Reading antibody mutations at an acylphosphatase interface

The target is acylphosphatase: MYAIISGRVQGVFFRVNTKNKAYELGLTGWVKNRWDGKVEVACEGAKEKIDKMLEWLKKGPKYAKVTNVEHYFDVKEEGFQDFEIVF

The starting antibody Fv, with heavy (HC) and light (LC) chains each numbered sequentially: VH: QVQLQQSGPRLVRPSQTLSLTCAISGDSVTKEGIYWSWIRQSPSRGLEWLGRTYYDGDWFDDYAVSVKSRITVNPDTSRNQFTLQLNSVTPEDTALYYCARDNGILSLSADGFDYWGQGTLVTVSS VL: QSALTQPASVSGSPGQSITISCTGTSSDIGYGDYVSWYQQHPDKAPKVLLYEVSKRPSGVSSRFSGSKSGNTASLTISGLQAEDQADYHCSSLDSNTKDVFGGGTKLTVL

Computed backbone of the complex, before any changes:
């Protein structure tokens, strides 16, 4: 899955909470802050775990205000080995 | 064990700046997932969250609308502390001031303001 | 004026159960599930009792329970004890991610 999260989503520990959620779900991939104030997420794993990640991203961490989650399931597998915060 | 120790003057004249310091032990002001807040308490208003500072790859702050024009909350990483500055105070700013920690990591521990300073009663009077 | 409404006082006898209400709006209590409750004894800092509506931190008695319905959150204290005599404060995040508090409730144990 590839997702773009919009709203008040930077400076709210979005990346660290996404990484922790990915570890909880057993997902691999990455999370990144965009220059335009959005957050990008790529994750790979079991479909039911990816669906749980998507539901979490729609809410985000405590101080986030998520206004939109643009998401795509039909993405090429990259074979990620871990889940990383990228810059 | 996390402890928050407050310091600062207890009497401030109207129109001056109220300044308080919160020294942190057992934790770091730059700790991932932690918000550092100031909260005040008065008989007329009860508890009132004023603002916070925190580190998420950069320094951020967030302030209550009621004080946004007058407040600054600053970290001091070299002394492992954070400060409150409230400008242009009036007698309505007389209150018991607390610093407090808030955990922003949903999966790791209790949420809410889990550690509080001892409180500093600040009187704004001529 | 506090953003959330609590009763000014409540009372109960030892062994009884009491409930303290915290009423806000659809923009705070009704918006999300980040409701917390704090106990404050005289001359002491507040101590967190509940977070995320009903979750208890380690070391907090199971006599404290919480719930939410619509724009109203509730704290229930069962098996009331003398040491429960304190002030109780509710808080919530609002839709702009600001923290808001109730006016506080003084609990008297008879």

Nothing here comes from experiment: the structures and the effects on binding are all computed predictions.

The first mutant, HC E32→R in CDR-H1, is predicted to be a weaker binder than the starting design, which remains the current lead. The glutamate rests against target V16. The arginine cannot be placed reliably, so the contacts leave the cause of the loss open.

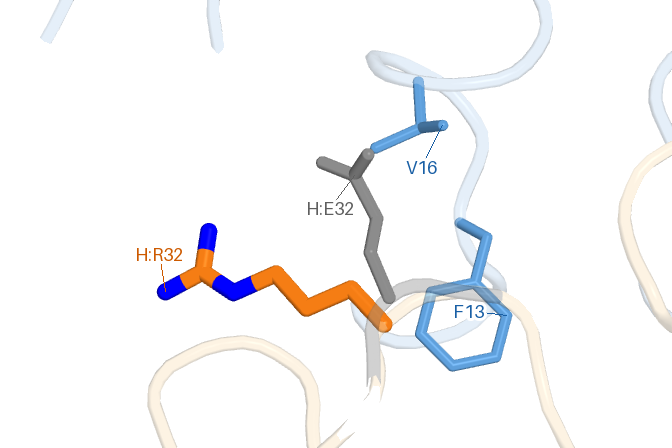
HC E32→R near target F13 and V16, with the old side chain gray, the new one orange and target residues blue. The close-ups each come from a single predicted structure, whose polar contacts are dashed; the discussion ignores those that don't recur across predictions.

With HC G104→L in CDR-H3, predicted binding stays where it was. The backbone still hydrogen-bonds to target N17, and leucine adds packing against target F13 and Y63. Losses elsewhere may cancel that gain: HC R52 gives up its hydrogen bond to target Y63, and HC D56 lets go of target G11. A tie does not replace the current lead, so the mutation is set aside.

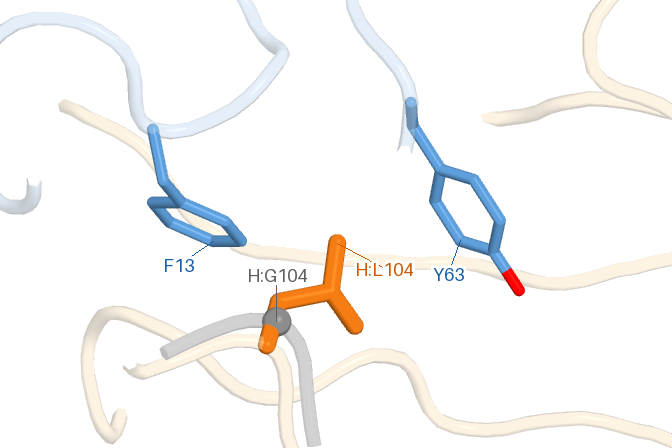
HC G104→L with target F13 and Y63.

Computed affinity after LC Y34→F in CDR-L1 is unchanged. Either ring lies against target K62, which suggests that the ring supplies the contact and the hydroxyl adds little.

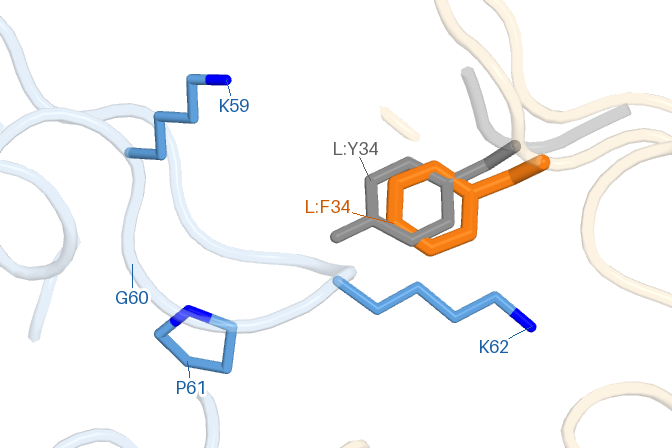
LC Y34→F beside target K59 through K62.

Versus the current lead, HC D102→L in CDR-H3 is expected to be an equally good binder. Aspartate forms a salt bridge with target K62 and a hydrogen bond with target Y63. Leucine only packs against that tyrosine, which also loses its hydrogen bond to HC R52. Polar groups pay a price for leaving water, so a nonpolar contact may be a fair trade.

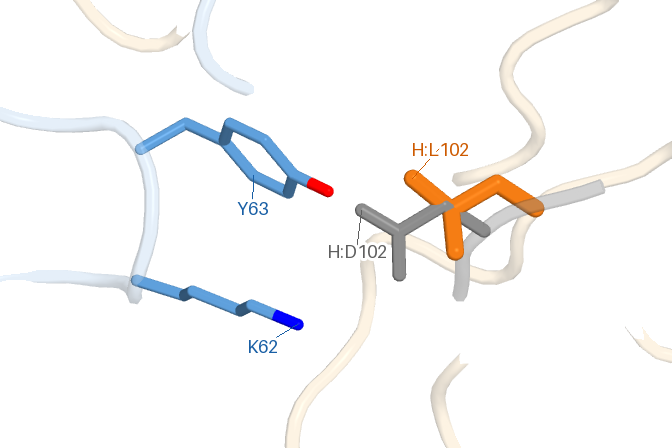
HC D102→L with target K62 and Y63.

When it comes to HC D56→S in CDR-H2, modelled binding holds steady. Aspartate hydrogen-bonds to the backbone of target G11, V12 and F13 and pairs with target R15. Serine keeps only the packing against G11 and F13, and the bond from HC R52 to target Y63 also goes. The contacts do not explain why these losses cost so little.

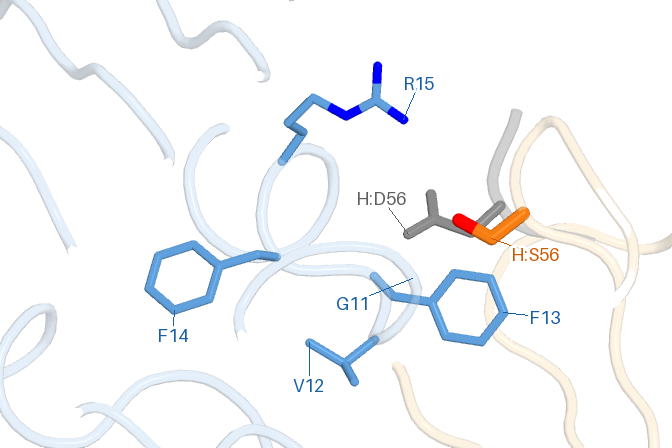
HC D56→S beside target G11 through R15.

Predicted affinity after HC G33→F in CDR-H1 is sharply reduced. Glycine only grazes target F13, and the phenylalanine has no dependable modelled position. A large ring may be hard to accommodate here, or the loop may need glycine's backbone freedom.

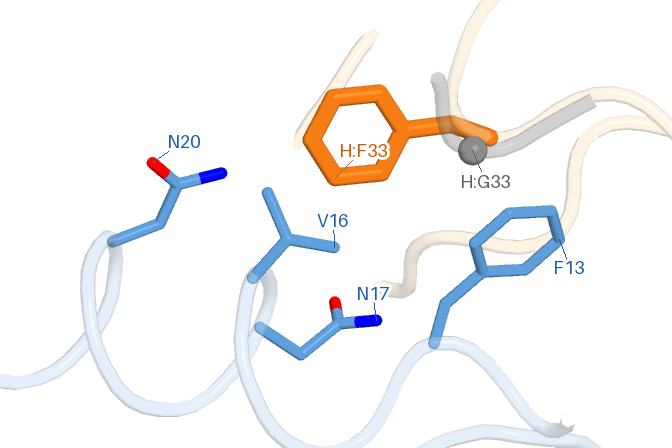
HC G33→F with target F13, V16, N17 and N20.

Against the current lead, LC L93→F in CDR-L3 is predicted to bind equally well. Leucine touches target K62 and Y63, whereas phenylalanine touches only Y63. The extra bulk appears to be tolerated without being useful.

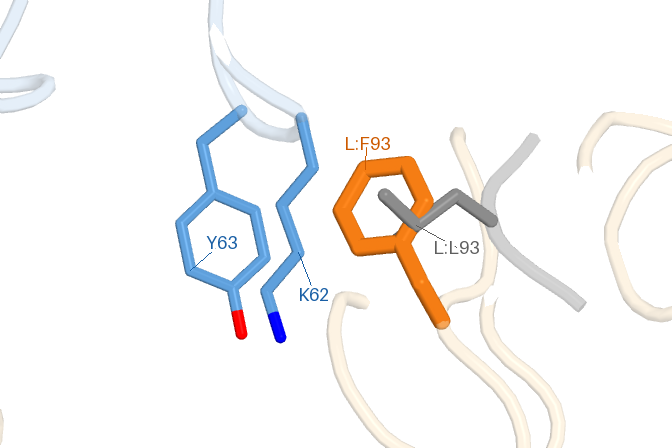
LC L93→F with target K62 and Y63.

With LC L93→Y, computed binding stays about the same. Tyrosine reaches both target K62 and Y63, as leucine does, but HC D111 stops packing against K62 and LC T97 loses its hydrogen bond to target R8. Neither aromatic replacement offers a net gain.

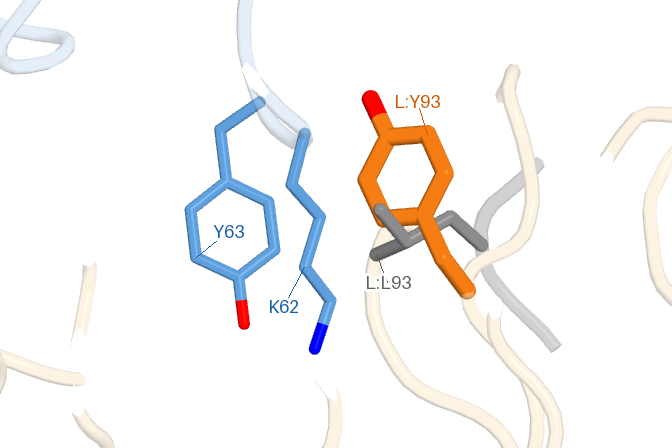
LC L93→Y with target K62 and Y63.

Expected affinity after HC R52→Y in CDR-H2 is unchanged. Tyrosine keeps arginine's packing against target Y63 but not its hydrogen bond, and HC D56 loses its bonds to the backbone of target G11 through F13. In possible compensation, HC S107 packs against and hydrogen-bonds to target N20, while LC Y34 bonds to the backbone of target K62.

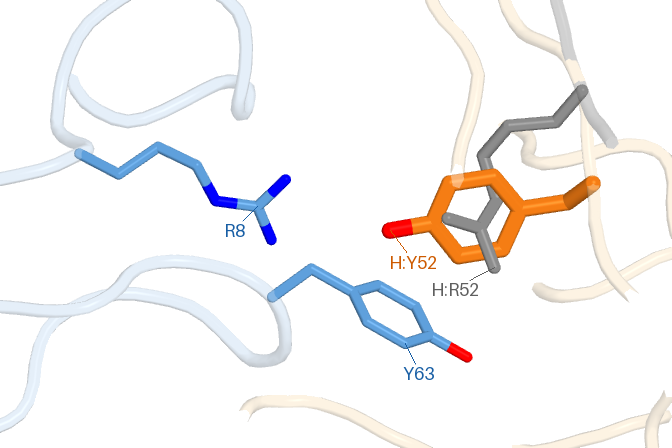
HC R52→Y with target R8 and Y63.

Compared with the current lead, LC T97→D in CDR-L3 is modelled as an equally good binder. A hydrogen bond to target R8 becomes a salt bridge with added packing, and contact with target Y63 persists. The charges match, but the cost of stripping water from them may absorb the benefit.

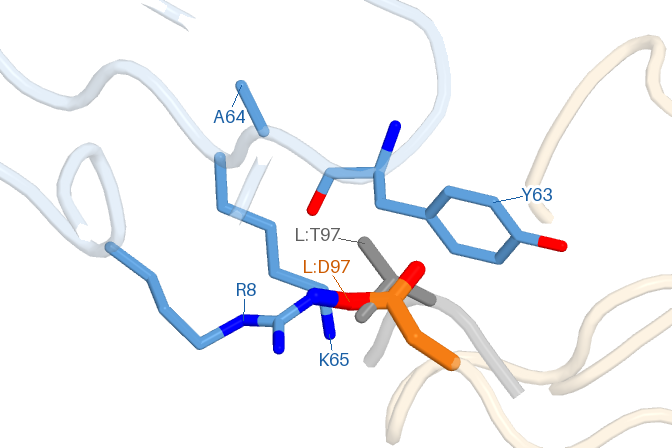
LC T97→D with target R8, Y63, A64 and K65.

When it comes to HC G104→D in CDR-H3, predicted binding gets better. The backbone hydrogen bond to target N17 survives, the new side chain lies against target K62, and HC L106 gains contact with target N20. Since leucine at this position makes no difference, the benefit plausibly comes from placing a negative charge near the lysine, more than from filling space. This mutant becomes the current lead.

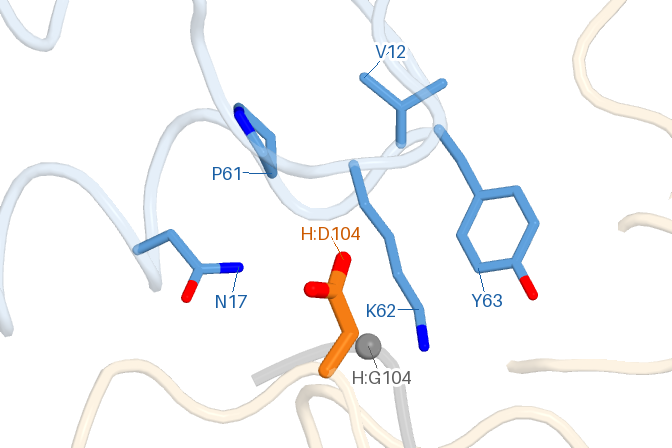
HC G104→D with target V12, N17, P61, K62 and Y63.

Computed affinity after LC Y31→F in CDR-L1 is level with that of the new lead. Tyrosine only brushes target K65, and phenylalanine makes no lasting contact, so there seems to be little at stake at this edge of the interface.

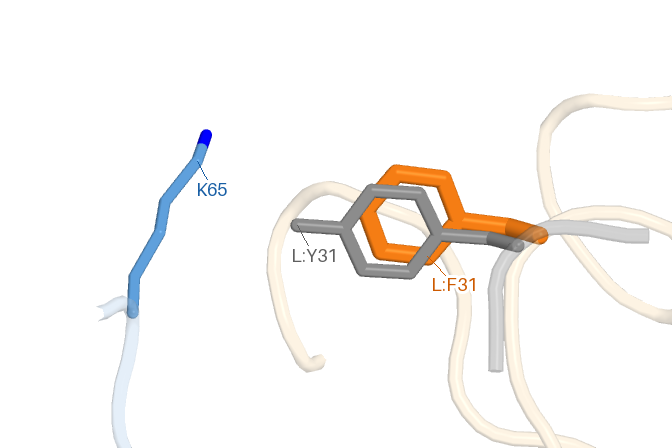
LC Y31→F with target K65.

Versus the current lead, HC D111→S in CDR-H3 is predicted to bind just as well. This aspartate forms a salt bridge with target K62 in the starting design, but now hardly reaches it, and the same is true of serine. HC L106 picks up packing against target N17 and W56. With HC D104 beside the lysine, the charge on HC D111 may be dispensable.

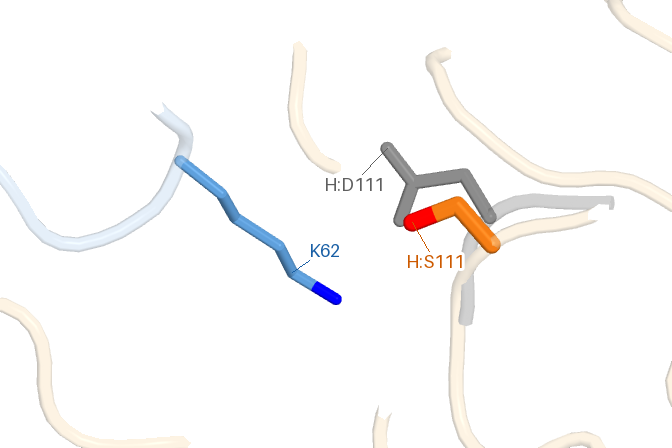
HC D111→S with target K62.

With HC G57→D in CDR-H2, modelled binding improves. Glycine has no stable contact with the target, whereas aspartate forms a salt bridge with R15 on a target helix. HC L106 also gains packing against target N17. The likely advantage is a charge pair added without giving up an existing contact. The mutation joins HC G104→D in the current lead.

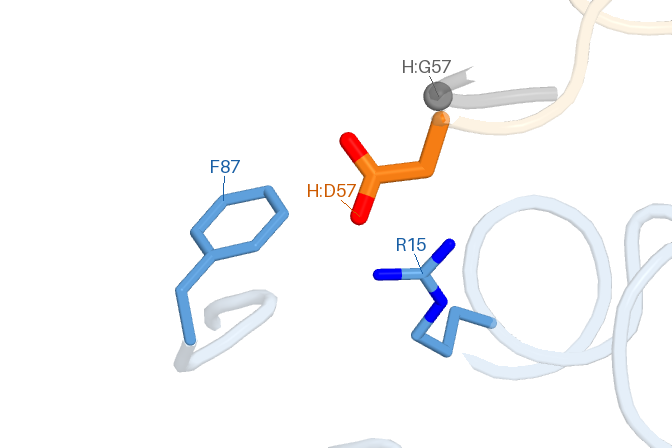
HC G57→D with target R15 and F87.

Predicted affinity after HC G33→F, now made in this updated lead, is reduced. Where glycine skims target F13, the ring presses against target V16 and N17, and HC L106 loses both its backbone hydrogen bond and its packing with N17. The ring seems to compete with CDR-H3 for the target helix, which could also account for its earlier result. Glycine stays.

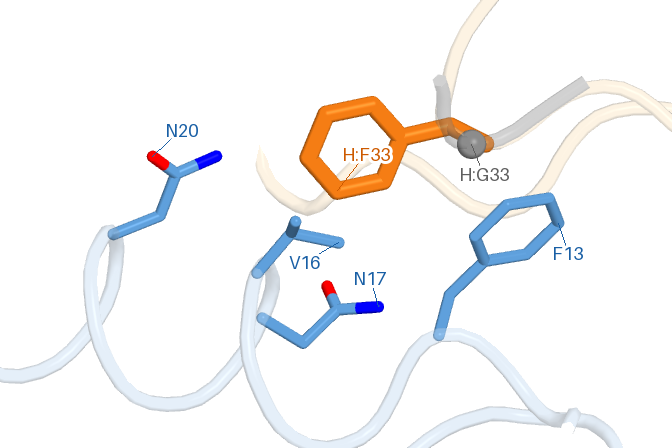
HC G33→F in the updated lead, with target F13, V16, N17 and N20.

Set against the current lead, LC L93→V in CDR-L3 is expected to be the stronger binder. Valine keeps leucine's contacts with target K62 and Y63. Meanwhile LC D99 gains packing against Y63, and framework residue HC D62 recovers a salt bridge to target R8 seen in the starting design. A compact side chain may let its neighbors settle in a way that leucine and the aromatic rings do not. The mutation is carried forward.

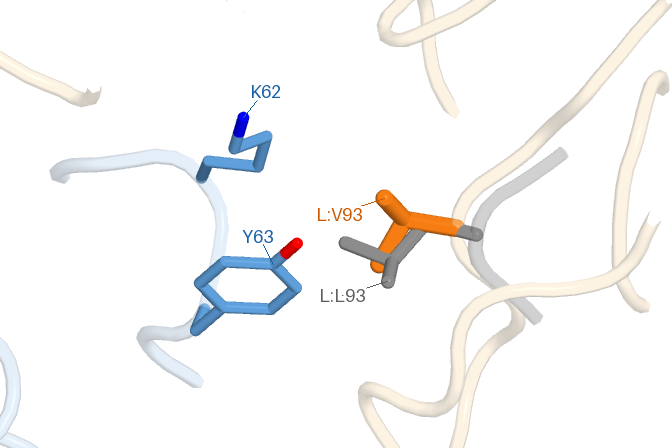
LC L93→V with target K62 and Y63.

As for HC Y54→D in CDR-H2, computed binding gets better. Tyrosine packs against target G11 and F13 and hydrogen-bonds to the G11 backbone, while aspartate keeps only the F13 contact. The gains lie elsewhere: HC F60 meets target Q10, HC I105 meets target V16, and LC T97 meets target K65. The shorter side chain may allow the antibody to seat more closely, though the local contacts alone do not explain the result. This mutation is kept too.

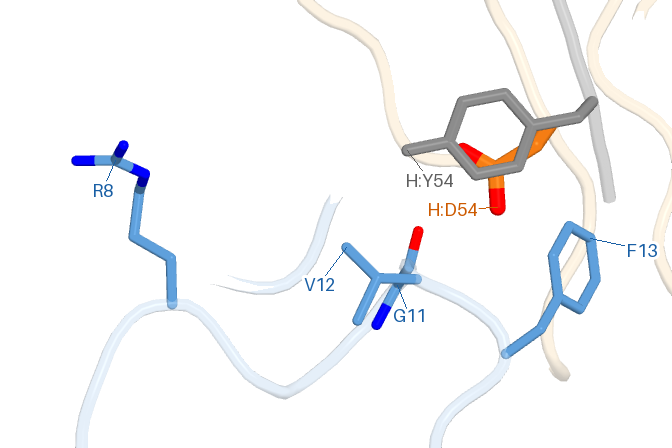
HC Y54→D with target R8, G11, V12 and F13.

The best design overall combines HC Y54→D/G57→D/G104→D with LC L93→V. It is predicted to bind far better than the starting design, and its interface is modelled with confidence.

Its sequence is: VH: QVQLQQSGPRLVRPSQTLSLTCAISGDSVTKEGIYWSWIRQSPSRGLEWLGRTDYDDDWFDDYAVSVKSRITVNPDTSRNQFTLQLNSVTPEDTALYYCARDNDILSLSADGFDYWGQGTLVTVSS VL: QSALTQPASVSGSPGQSITISCTGTSSDIGYGDYVSWYQQHPDKAPKVLLYEVSKRPSGVSSRFSGSKSGNTASLTISGLQAEDQADYHCSSVDSNTKDVFGGGTKLTVL

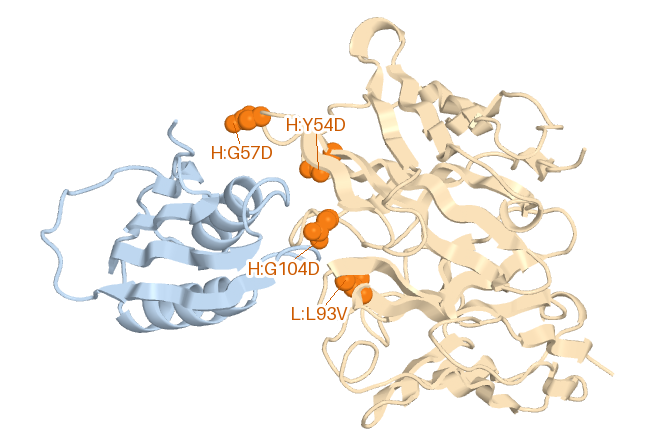
The final complex, with the target pale blue, the antibody pale orange and the side chains that differ from the start as orange spheres.

For this target, the predictions favor acidic side chains placed near its R15 and K62. HC D56 and D57 pair with R15, while HC D102 pairs with K62 and HC D104 rests against that lysine and hydrogen-bonds to its backbone. Placement matters: aspartate improves predicted binding at HC 54, 57 and 104, but adds nothing at LC 97, and those at HC 56, 102 and 111 can each be replaced at no evident cost in the backgrounds tested.

The modelled packing centers on target F13 and Y63. The ring of HC Y35 touches both, HC D54 and D56 lie against F13, and HC R52, LC V93, LC T97 and LC D99 gather around Y63. The predictions prefer short side chains at HC 54 and LC 93, and accept tyrosine or phenylalanine at LC 34 against target K62. Along the target helix, HC E32 and I105 cover V16, and the backbones of HC D104 and L106 hold N17.

The substitutions to avoid, by these predictions, are phenylalanine for HC G33 and arginine for HC E32. Extra hydrophobic bulk at HC 104 or LC 93 brings no predicted reward. The favored binder keeps CDR-H1 as it is, stays compact around the target's aromatic residues, and presents aspartates to target R15 and K62.